The target was a Knr4/Smi1-like domain-containing protein from Eubacteriales.

Target sequence: MSKITALLQKMKSLCNSNNGKDTFNSPVTAEEISDWEIAHNVKLCDELKEFYLFSNGMNLRIYFSTFNICPFEKITFREGGLLGYGEFEGYMKIGDFVGDGSIICIDRNYHVCCIFEGDAEITKCSLTELIERELEHLEEKIEYRK

Starting antibody Fv (heavy chain H: and light chain L:, each numbered sequentially): VH: QVQLQHSGGGLEQPGGSLRISCAASGFDIDNYHMSWVRQAPGKGLQWVSTIKRPIGYLHYADSVRGRFTVSRDTSKNMVYLQMNSLRVEDTALYYCVKRETGSSFWGQGTLVTVSS VL: DIQMTQSPATLSVSPGETVTLSCRASQSVNKYLAWYRHKAGQAPMILVSGASNLLSGAPARFSGSGYGTEFTLTITSLQSEDFAVYYCLQTQKSPYTFGQGTKVEVK

Predicted structure:
């Protein structure tokens, strides 16, 4: 079992125990992911595929702190239009933090990048590391609310 | 109702240290970029530091890098600015700022005075 | 760091006039430019974000425009609360930087 899958299982259990049963969705199949990749001429990184094989998106809402990953079919690409401001060309938008409007992207090098207005931060971390830190943060908040 | 309550300002001598604080109510500081902005007497606004909502990103103006540390305390919903190796030039009114895309909310500020 | 230069430094005008303030960036900040009004004794108030997006709490007499390196704020029919210092702020790249300010004062 991959590390990201183990973390997601723990997060789901935590959410179910804290009025967050609606956080996760039905899994996507590998065939659905492959068909989507072909239709859009794009490849998802392994961690993101593992995420969607676990759940088609996520809406983390158990303590006003909200963290969303969109359903795989709603992934958008930062080429042209609002998403195509040249400084972020080729970035893949996969989610957001509810609150300040930061968006979560995967950059051209498959790193997690959080964008607030024009300011992009390459966290030099994987999606697995992001999930791990958010899980730790949520555990802390849940403990303090008790 | 969003509020930002400042504390910890005051008088310090050059080379000294001071921590200023910003208590947030009406929102969770972990959901926002939180910043410090200062205004020295007779001067314009200067962005001092930001603690970004995403993991661990801290940003500092060149003039304070290595001397100031921004941090937050999730359990108390507080933002801090630890100011070390203070200089006379650090004398200013310091604002705590809640940032979001297309908006910001500013506290009333706290005065820090550095003089011999 | 991206340098922001505002002009004029000071503008003396009468209530009811229309004014235009300028802000120039040392390199492109795309649309990531905000305008603030700062009255003495009060916290700064954001008026415009994203170069041209008027915030819901800001009076309709304010409008912003620009892209890249050149930006303007227009204030129509100045009111008494508009005699203040105005700052542009770029948020294209950390560290975020303000212009030096334009003081709008009563003639």
């Amino acid at each position: 079992m991959s590390k990201i899958t183990a973390l997601l299982q723990k997060m789901k259990s935590l959410c179910n125990s804290n009025n967050g049963k609606d956080t996760f969705n039905s899994p996507v199949t590998a065939e659905e992911i492959s068909d989507w990749e072909i239709a859009h001429n794009v490849k998802l990184c392994d961690e993101l595929k593992e995420f969607y094989l676990f759940s088609n998106g996520m809406n983390l809402r158990i303590y006003f702190s909200t963290f969303n990953i969109c359903p795989f079919e709603k992934i958008t690409f930062r080429e042209g239009g609002l998403l195509g401001y040249g400084e972020f060309e080729g970035y893949m938008k996969i989610g957001d933090f509810v609150g300040d409007g930061s968006i979560i992207c995967i950059d051209r090098n498959y790193h997690v990048c959080c964008i607030f207005e024009g300011d992009a931060e390459i966290t030099k971390c994987s999606l697995t590391e992001l999930i791990e830190r958010e899980l730790e943060h949520l555990e802390e908040k849940i403990e303090y609310r008790k | 109702q969003v509020q930002l309550q400042h504390s910890g300002g005051g008088l310090e001598q050059p080379g000294g240290s001071l921590r200023i604080s910003c208590a947030a109510s009406g929102f969770d500081i972990d959901n926002y970029h939180m910043s410090w902005v200062r205004q020295a007497p007779g001067k314009g606004l200067q962005w001092v530091s930001t603690i970004k909502r995403p993991i661990g990103y801290l940003h500092y103006a060149d003039s304070v890098r290595g001397r100031f540390t921004v941090s937050r305390d999730t359990s108390k919903n507080m933002v801090y600015l630890q100011m070390n190796s203070l200089r006379v030039e650090d004398t200013a009114l310091y604002y705590c700022v809640k940032r979001e895309t297309g908006s910001s909310f500013w506290g009333q500020g706290t005065l820090v005075t550095v003089s011999s | 760091d991206i340098q922001m230069t505002q002009s004029p430094a000071t503008l003396s005008v009468s209530p009811g006039e229309t004014v235009t303030l300028s802000c120039r960036a040392s390199q492109s900040v795309n649309k990531y430019l905000a305008w603030y009004r700062h009255k003495a004794g009060q916290a700064p108030m954001i008026l415009v974000s994203g170069a041209s997006n008027l915030l819901s709490g800001a009076p309709a007499r304010f409008s912003g425009s620009g892209y890249g390196t050149e930006f303007t704020l227009t204030i129509t029919s100045l009111q008494s609360e508009d005699f203040a210092v105005y700052y542009c702020l770029q948020t294209q790249k950390s560290p975020y930087t303000f212009g030096q300010g334009t003081k709008v004062e009563v003639k």

All structures and outcomes here were computed predictions, not measurements.

## Candidate 1: L:Lys31Asn

L:Lys31Asn replaced a CDR-L1 lysine that had no stable contact with the target. Predicted binding was essentially unchanged, so the starting design remained the parent, the best design so far. The asparagine only grazed target Leu83, suggesting a peripheral position.

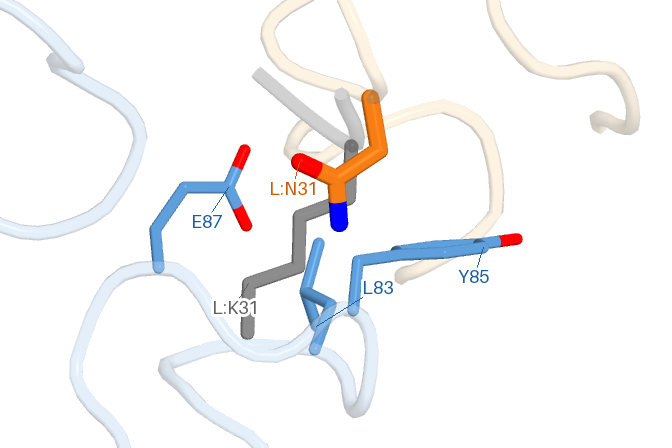
L:Lys31Asn near target Leu83, Tyr85 and Glu87 (blue), with the old side chain (gray) overlaid on the new (orange). The close-ups each come from a single predicted structure, whose polar contacts are dashed; the discussion ignores those that don't recur across predictions.

## Candidate 2: H:Tyr32Ala

H:Tyr32Ala removed a CDR-H1 ring that rested against target Gly99 and Asp100. The substitution was predicted to be tolerated but was not kept. Alanine just reached target Asp100, and neighboring H:His33 lost its hydrogen bonding to that residue. The contacts did not explain why this cost so little.

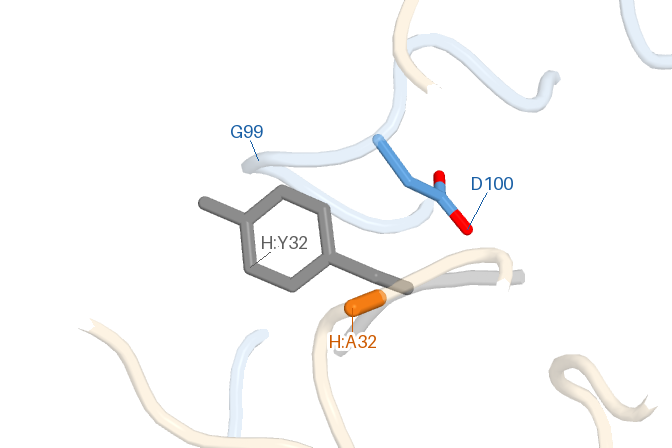
H:Tyr32Ala beside target Gly99 and Asp100.

## Candidate 3: L:Thr91Val

In CDR-L3, L:Thr91Val replaced a threonine that hydrogen-bonded to target Glu117 and the Gly118 backbone. The predicted effect was neutral, and the parent stayed. Valine, lacking a hydroxyl, lay against target Asp119 and bonded backbone to backbone with Ala120. A new salt bridge from H:Lys52 to target Glu121 may have offset the one lost between H:Arg99 and target Glu117.

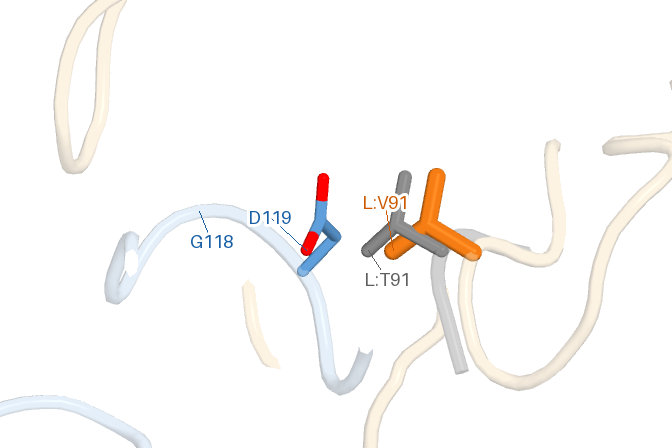
L:Thr91Val near target Gly118 and Asp119, with the old binder overlaid on the new pose.

## Candidate 4: H:His33Arg + L:Gln92Arg

H:His33Arg + L:Gln92Arg changed a CDR-H1 histidine that hydrogen-bonded to target Asp100 and touched Phe116, and a CDR-L3 glutamine at the interface's fringe. The pair left predicted binding about level and was set aside. H:Arg33 kept target Phe116 and exchanged the Asp100 bonding for a salt bridge to Asp119, plausibly an even trade. L:Arg92 only brushed target Ala120.

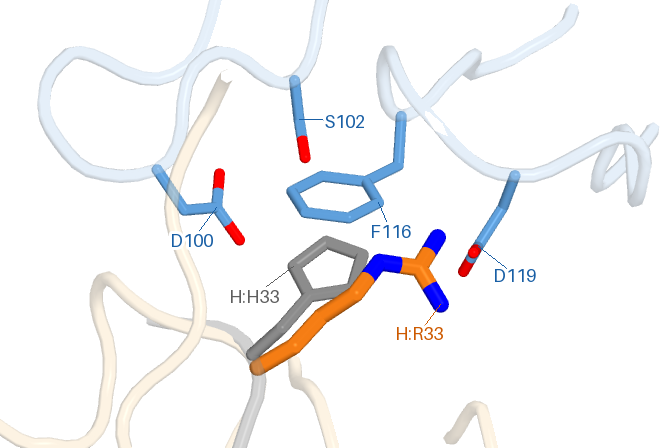
H:His33Arg among target Asp100, Ser102, Phe116 and Asp119.

## Candidate 5: H:Ser104Asp

H:Ser104Asp put a negative charge at a CDR-H3 position with no lasting target contact. It was predicted to strengthen binding, and this candidate became the parent. The aspartate also stayed off the target, but H:His33 gained a hydrogen bond to target Glu121, and H:Pro54 reached target Glu134. Any benefit was probably indirect.

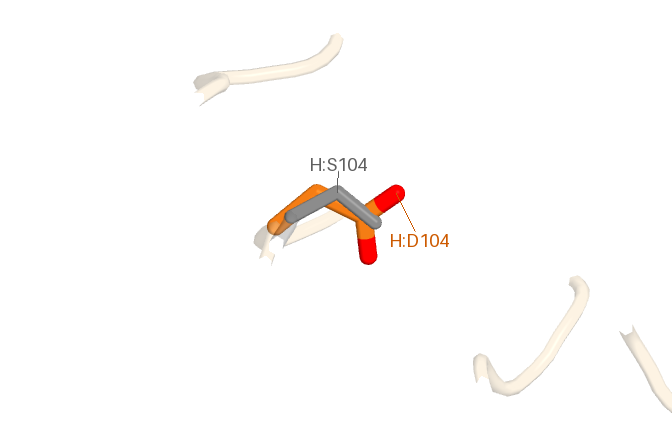
H:Ser104Asp, with no target residue near enough to draw.

## Candidate 6: L:Asn30Asp + L:Lys31Pro

L:Asn30Asp + L:Lys31Pro altered adjacent CDR-L1 residues, neither of which steadily touched the target in this parent. The combination was predicted to be damaging and was dropped. Neither new residue engaged the target. Proline may have constrained the loop, or the more negative charge may have suited the acidic surface poorly.

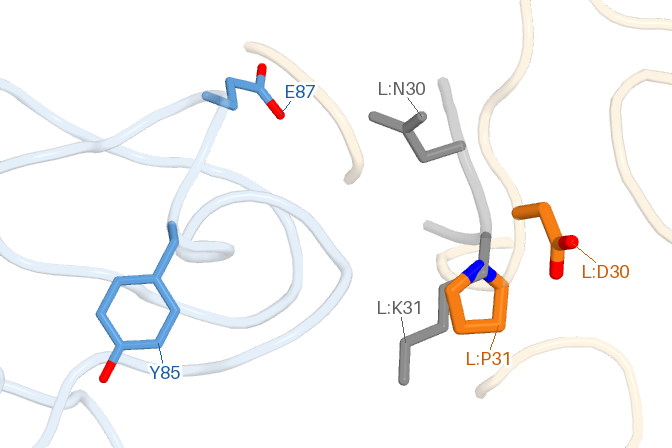
L:Asn30Asp + L:Lys31Pro near target Tyr85 and Glu87.

## Candidate 7: L:Asn30Asp + L:Thr91Leu

L:Asn30Asp + L:Thr91Leu paired the same aspartate with replacement of the threonine bonded to target Glu117. Predicted binding held steady, and the parent was retained. Leucine packed against target Glu117 and made a backbone hydrogen bond with Gly118, while L:Asp30 stayed unengaged. This cast suspicion on the proline in candidate 6, although it was never tested alone.

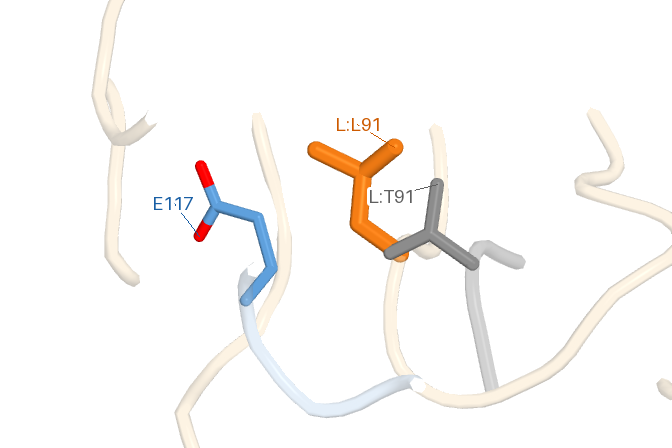
L:Thr91Leu beside target Glu117.

## Candidate 8: H:Gly56Asn

H:Gly56Asn added a side chain where CDR-H2 skimmed target Arg133. It was predicted to be tolerated, without earning a place in the parent. Asparagine reached that arginine just as faintly, so its amide apparently found no useful partner.

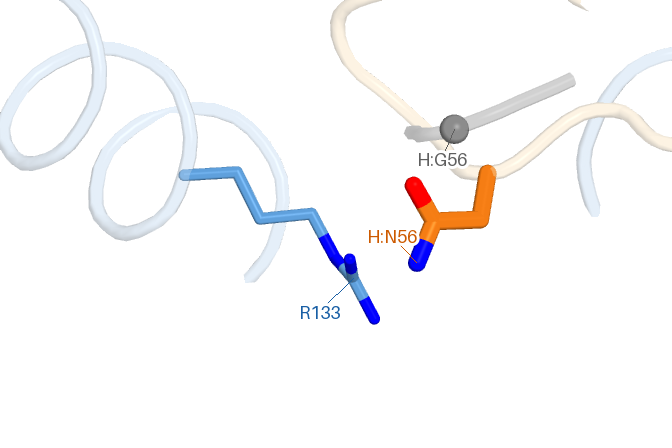
H:Gly56Asn beside target Arg133.

## Candidate 9: H:Arg99Gly

H:Arg99Gly removed a CDR-H3 side chain that lay against target Phe116 and formed a salt bridge with Glu117. The substitution was predicted to weaken binding and was discarded. Glycine kept only a glancing contact with target Asp100. Losing both packing and charge pairing was the likely cause.

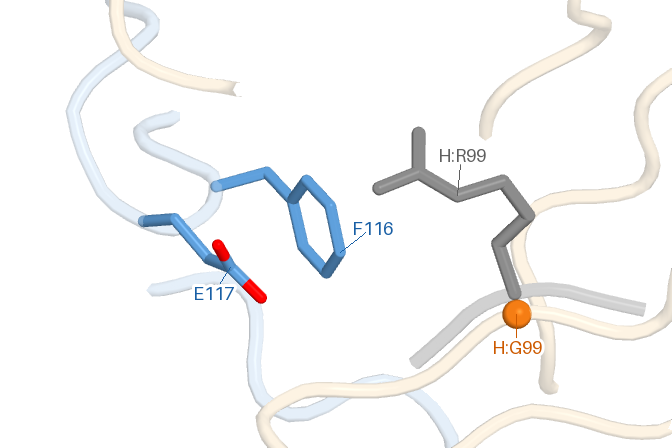
H:Arg99Gly with target Phe116 and Glu117.

## Candidate 10: H:Asn31Ile + H:Arg99Tyr

H:Asn31Ile + H:Arg99Tyr replaced that same arginine and a CDR-H1 asparagine whose backbone bonded to target Asp100. Weaker binding was predicted, so the parent stood. Tyrosine touched target Phe116 and hydrogen-bonded to Glu117, but offered no charge. Isoleucine lost the backbone bond and sat loosely near target Phe64, Thr66 and Val98. Either substitution could have been responsible.

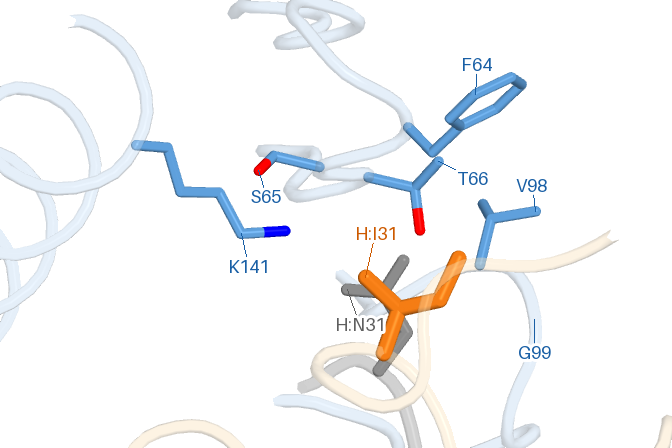
H:Asn31Ile near target Phe64, Ser65, Thr66, Val98, Gly99 and Lys141.

## Candidate 11: H:Tyr32Leu

H:Tyr32Leu exchanged the ring over target Gly99 and Asp100 for a branched side chain. This was predicted to be damaging and was not carried forward. Leucine kept those contacts, but H:Asn31 lost its backbone bond to target Asp100. Since alanine had been tolerated in an earlier parent, leucine's shape disturbing the loop seemed likelier than a need for the ring.

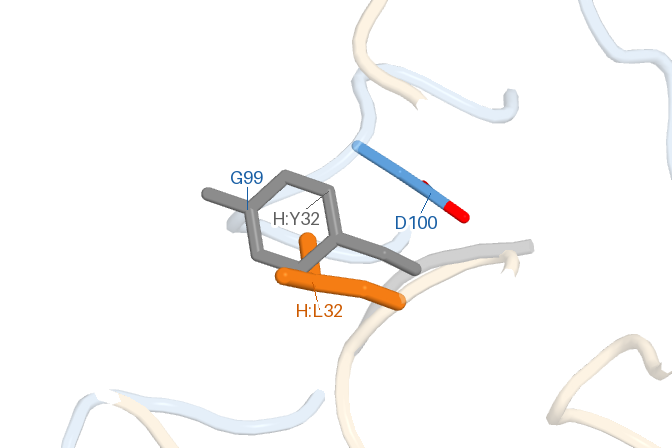
H:Tyr32Leu beside target Gly99 and Asp100.

## Candidate 12: H:Thr101Asn

H:Thr101Asn changed a CDR-H3 threonine that hydrogen-bonded to the backbone of target Asp100. The prediction showed no clear difference, leaving the parent in place. Asparagine preserved the main-chain bond and added packing against target Glu117, perhaps compensating for the lost hydroxyl.

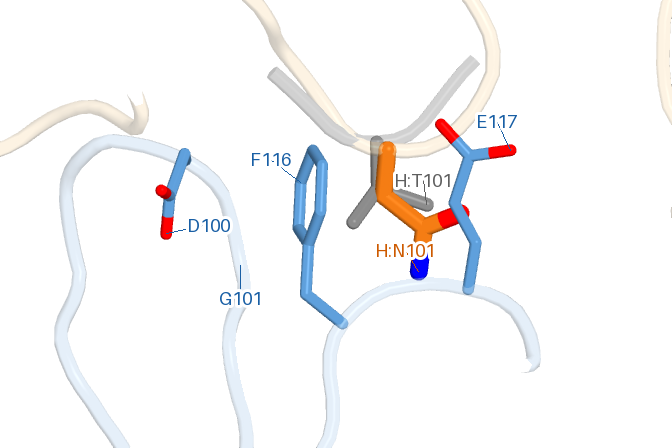
H:Thr101Asn among target Asp100, Gly101, Phe116 and Glu117.

## Candidate 13: L:Lys31Asn

L:Lys31Asn was tried again, now alongside H:Asp104, with the lysine still making no firm target contact. Here it was predicted to be advantageous and joined the parent. The asparagine made no firm contact either, but the binder shifted: H:Arg53 met target Phe97 and the Thr66 backbone, and H:Ile55 met target His137. Given candidate 1, the effect appeared indirect and dependent on the parent.

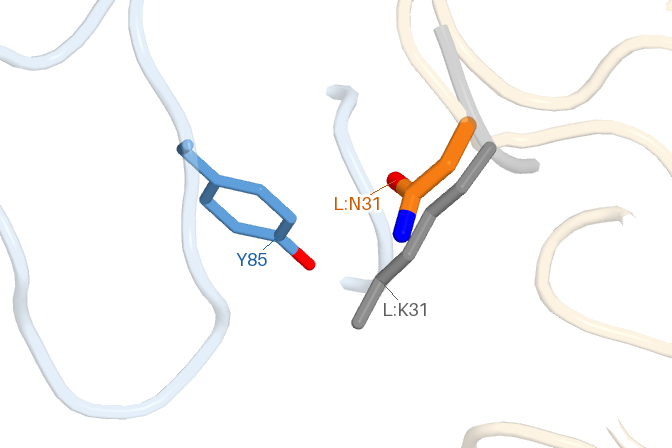
L:Lys31Asn near target Tyr85.

## Candidate 14: H:Pro54Tyr

H:Pro54Tyr replaced a CDR-H2 proline nestled among target Phe97, Cys114, Thr123 and Leu130. It was predicted to weaken binding greatly and was rejected. Tyrosine left that largely hydrophobic patch and rested on target Arg133. Its ring was probably too large, and the loop may also have needed proline's rigidity.

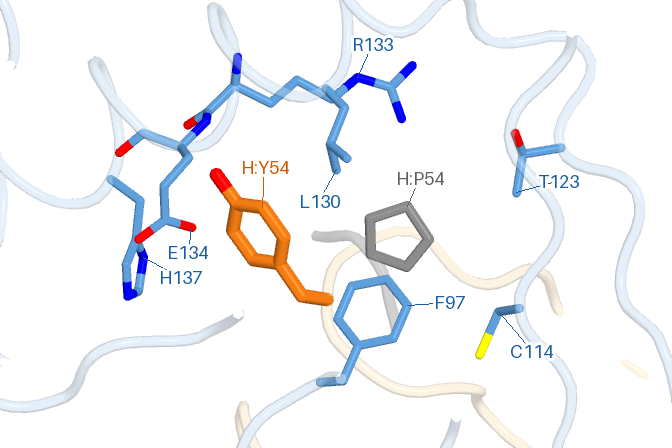
H:Pro54Tyr with target Phe97, Cys114, Thr123, Leu130 and Arg133.

## Candidate 15: H:Asn31Arg + H:Arg53Tyr

H:Asn31Arg + H:Arg53Tyr changed the asparagine bonded to the target Asp100 backbone and the CDR-H2 arginine contacting target Thr66 and Phe97. Together they were predicted to strengthen binding, and both were kept. H:Arg31 retained the backbone bond, packed against target Phe64, Thr66 and Val98, and hydrogen-bonded to the Ser65 backbone. H:Tyr53 lay against target Arg133. The pose shifted, restoring contact between H:His33 and target Glu121 but breaking the salt bridge from H:Asp30 to target Lys141. Arginine's long reach and polar tip may have helped, though neither substitution was isolated.

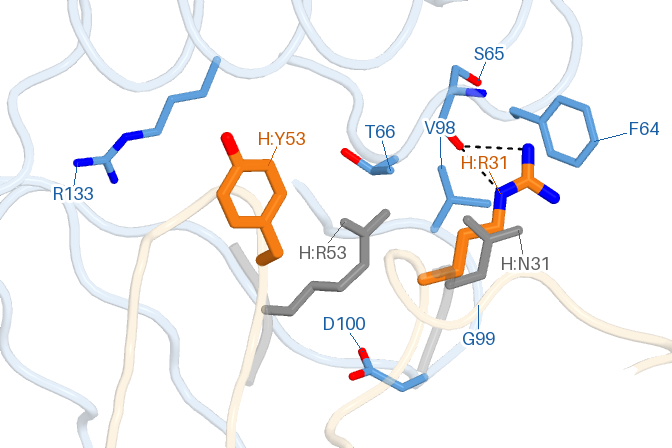
H:Asn31Arg + H:Arg53Tyr with target Phe64, Ser65, Thr66, Val98, Asp100 and Arg133.

## What the predictions favored

The best design, candidate 15, carried H:Asn31Arg + H:Arg53Tyr + H:Ser104Asp + L:Lys31Asn. It was predicted to bind far better than the start, with a confidently modelled interface.

Final sequence: VH: QVQLQHSGGGLEQPGGSLRISCAASGFDIDRYHMSWVRQAPGKGLQWVSTIKYPIGYLHYADSVRGRFTVSRDTSKNMVYLQMNSLRVEDTALYYCVKRETGSDFWGQGTLVTVSS VL: DIQMTQSPATLSVSPGETVTLSCRASQSVNNYLAWYRHKAGQAPMILVSGASNLLSGAPARFSGSGYGTEFTLTITSLQSEDFAVYYCLQTQKSPYTFGQGTKVEVK

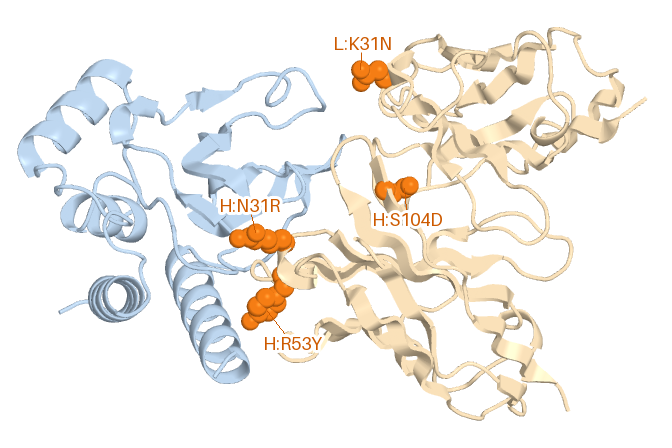
The final complex, with the target pale blue, the binder pale orange and the substituted side chains as orange spheres.

The predictions favored compact hydrophobic residues, H:Pro54 and H:Ile55, on the patch around target Phe97, and a long positive side chain, H:Arg99, across target Phe116 and Glu117. Target Asp100 was held by backbone bonds from H:Arg31 and H:Thr101, hydrogen bonding from H:His33 and a salt bridge from H:Lys52. At the edges, acidic H:Asp28 and H:Asp30 met target Lys141 and His137, while L:Tyr32, L:Thr91 and L:Ser94 covered target Glu117 to Asp119.

H:Arg31 and H:Tyr53 were favored as a pair, and H:Asp104 and then L:Asn31 were favored without direct contact. Substitutions at L:Thr91, H:Gly56 and H:Thr101 brought no predicted gain. The predictions argued against leucine at H:Tyr32, probably proline at L:Lys31, loss of the H:Arg99 side chain and, most strongly, a bulky aromatic in place of H:Pro54.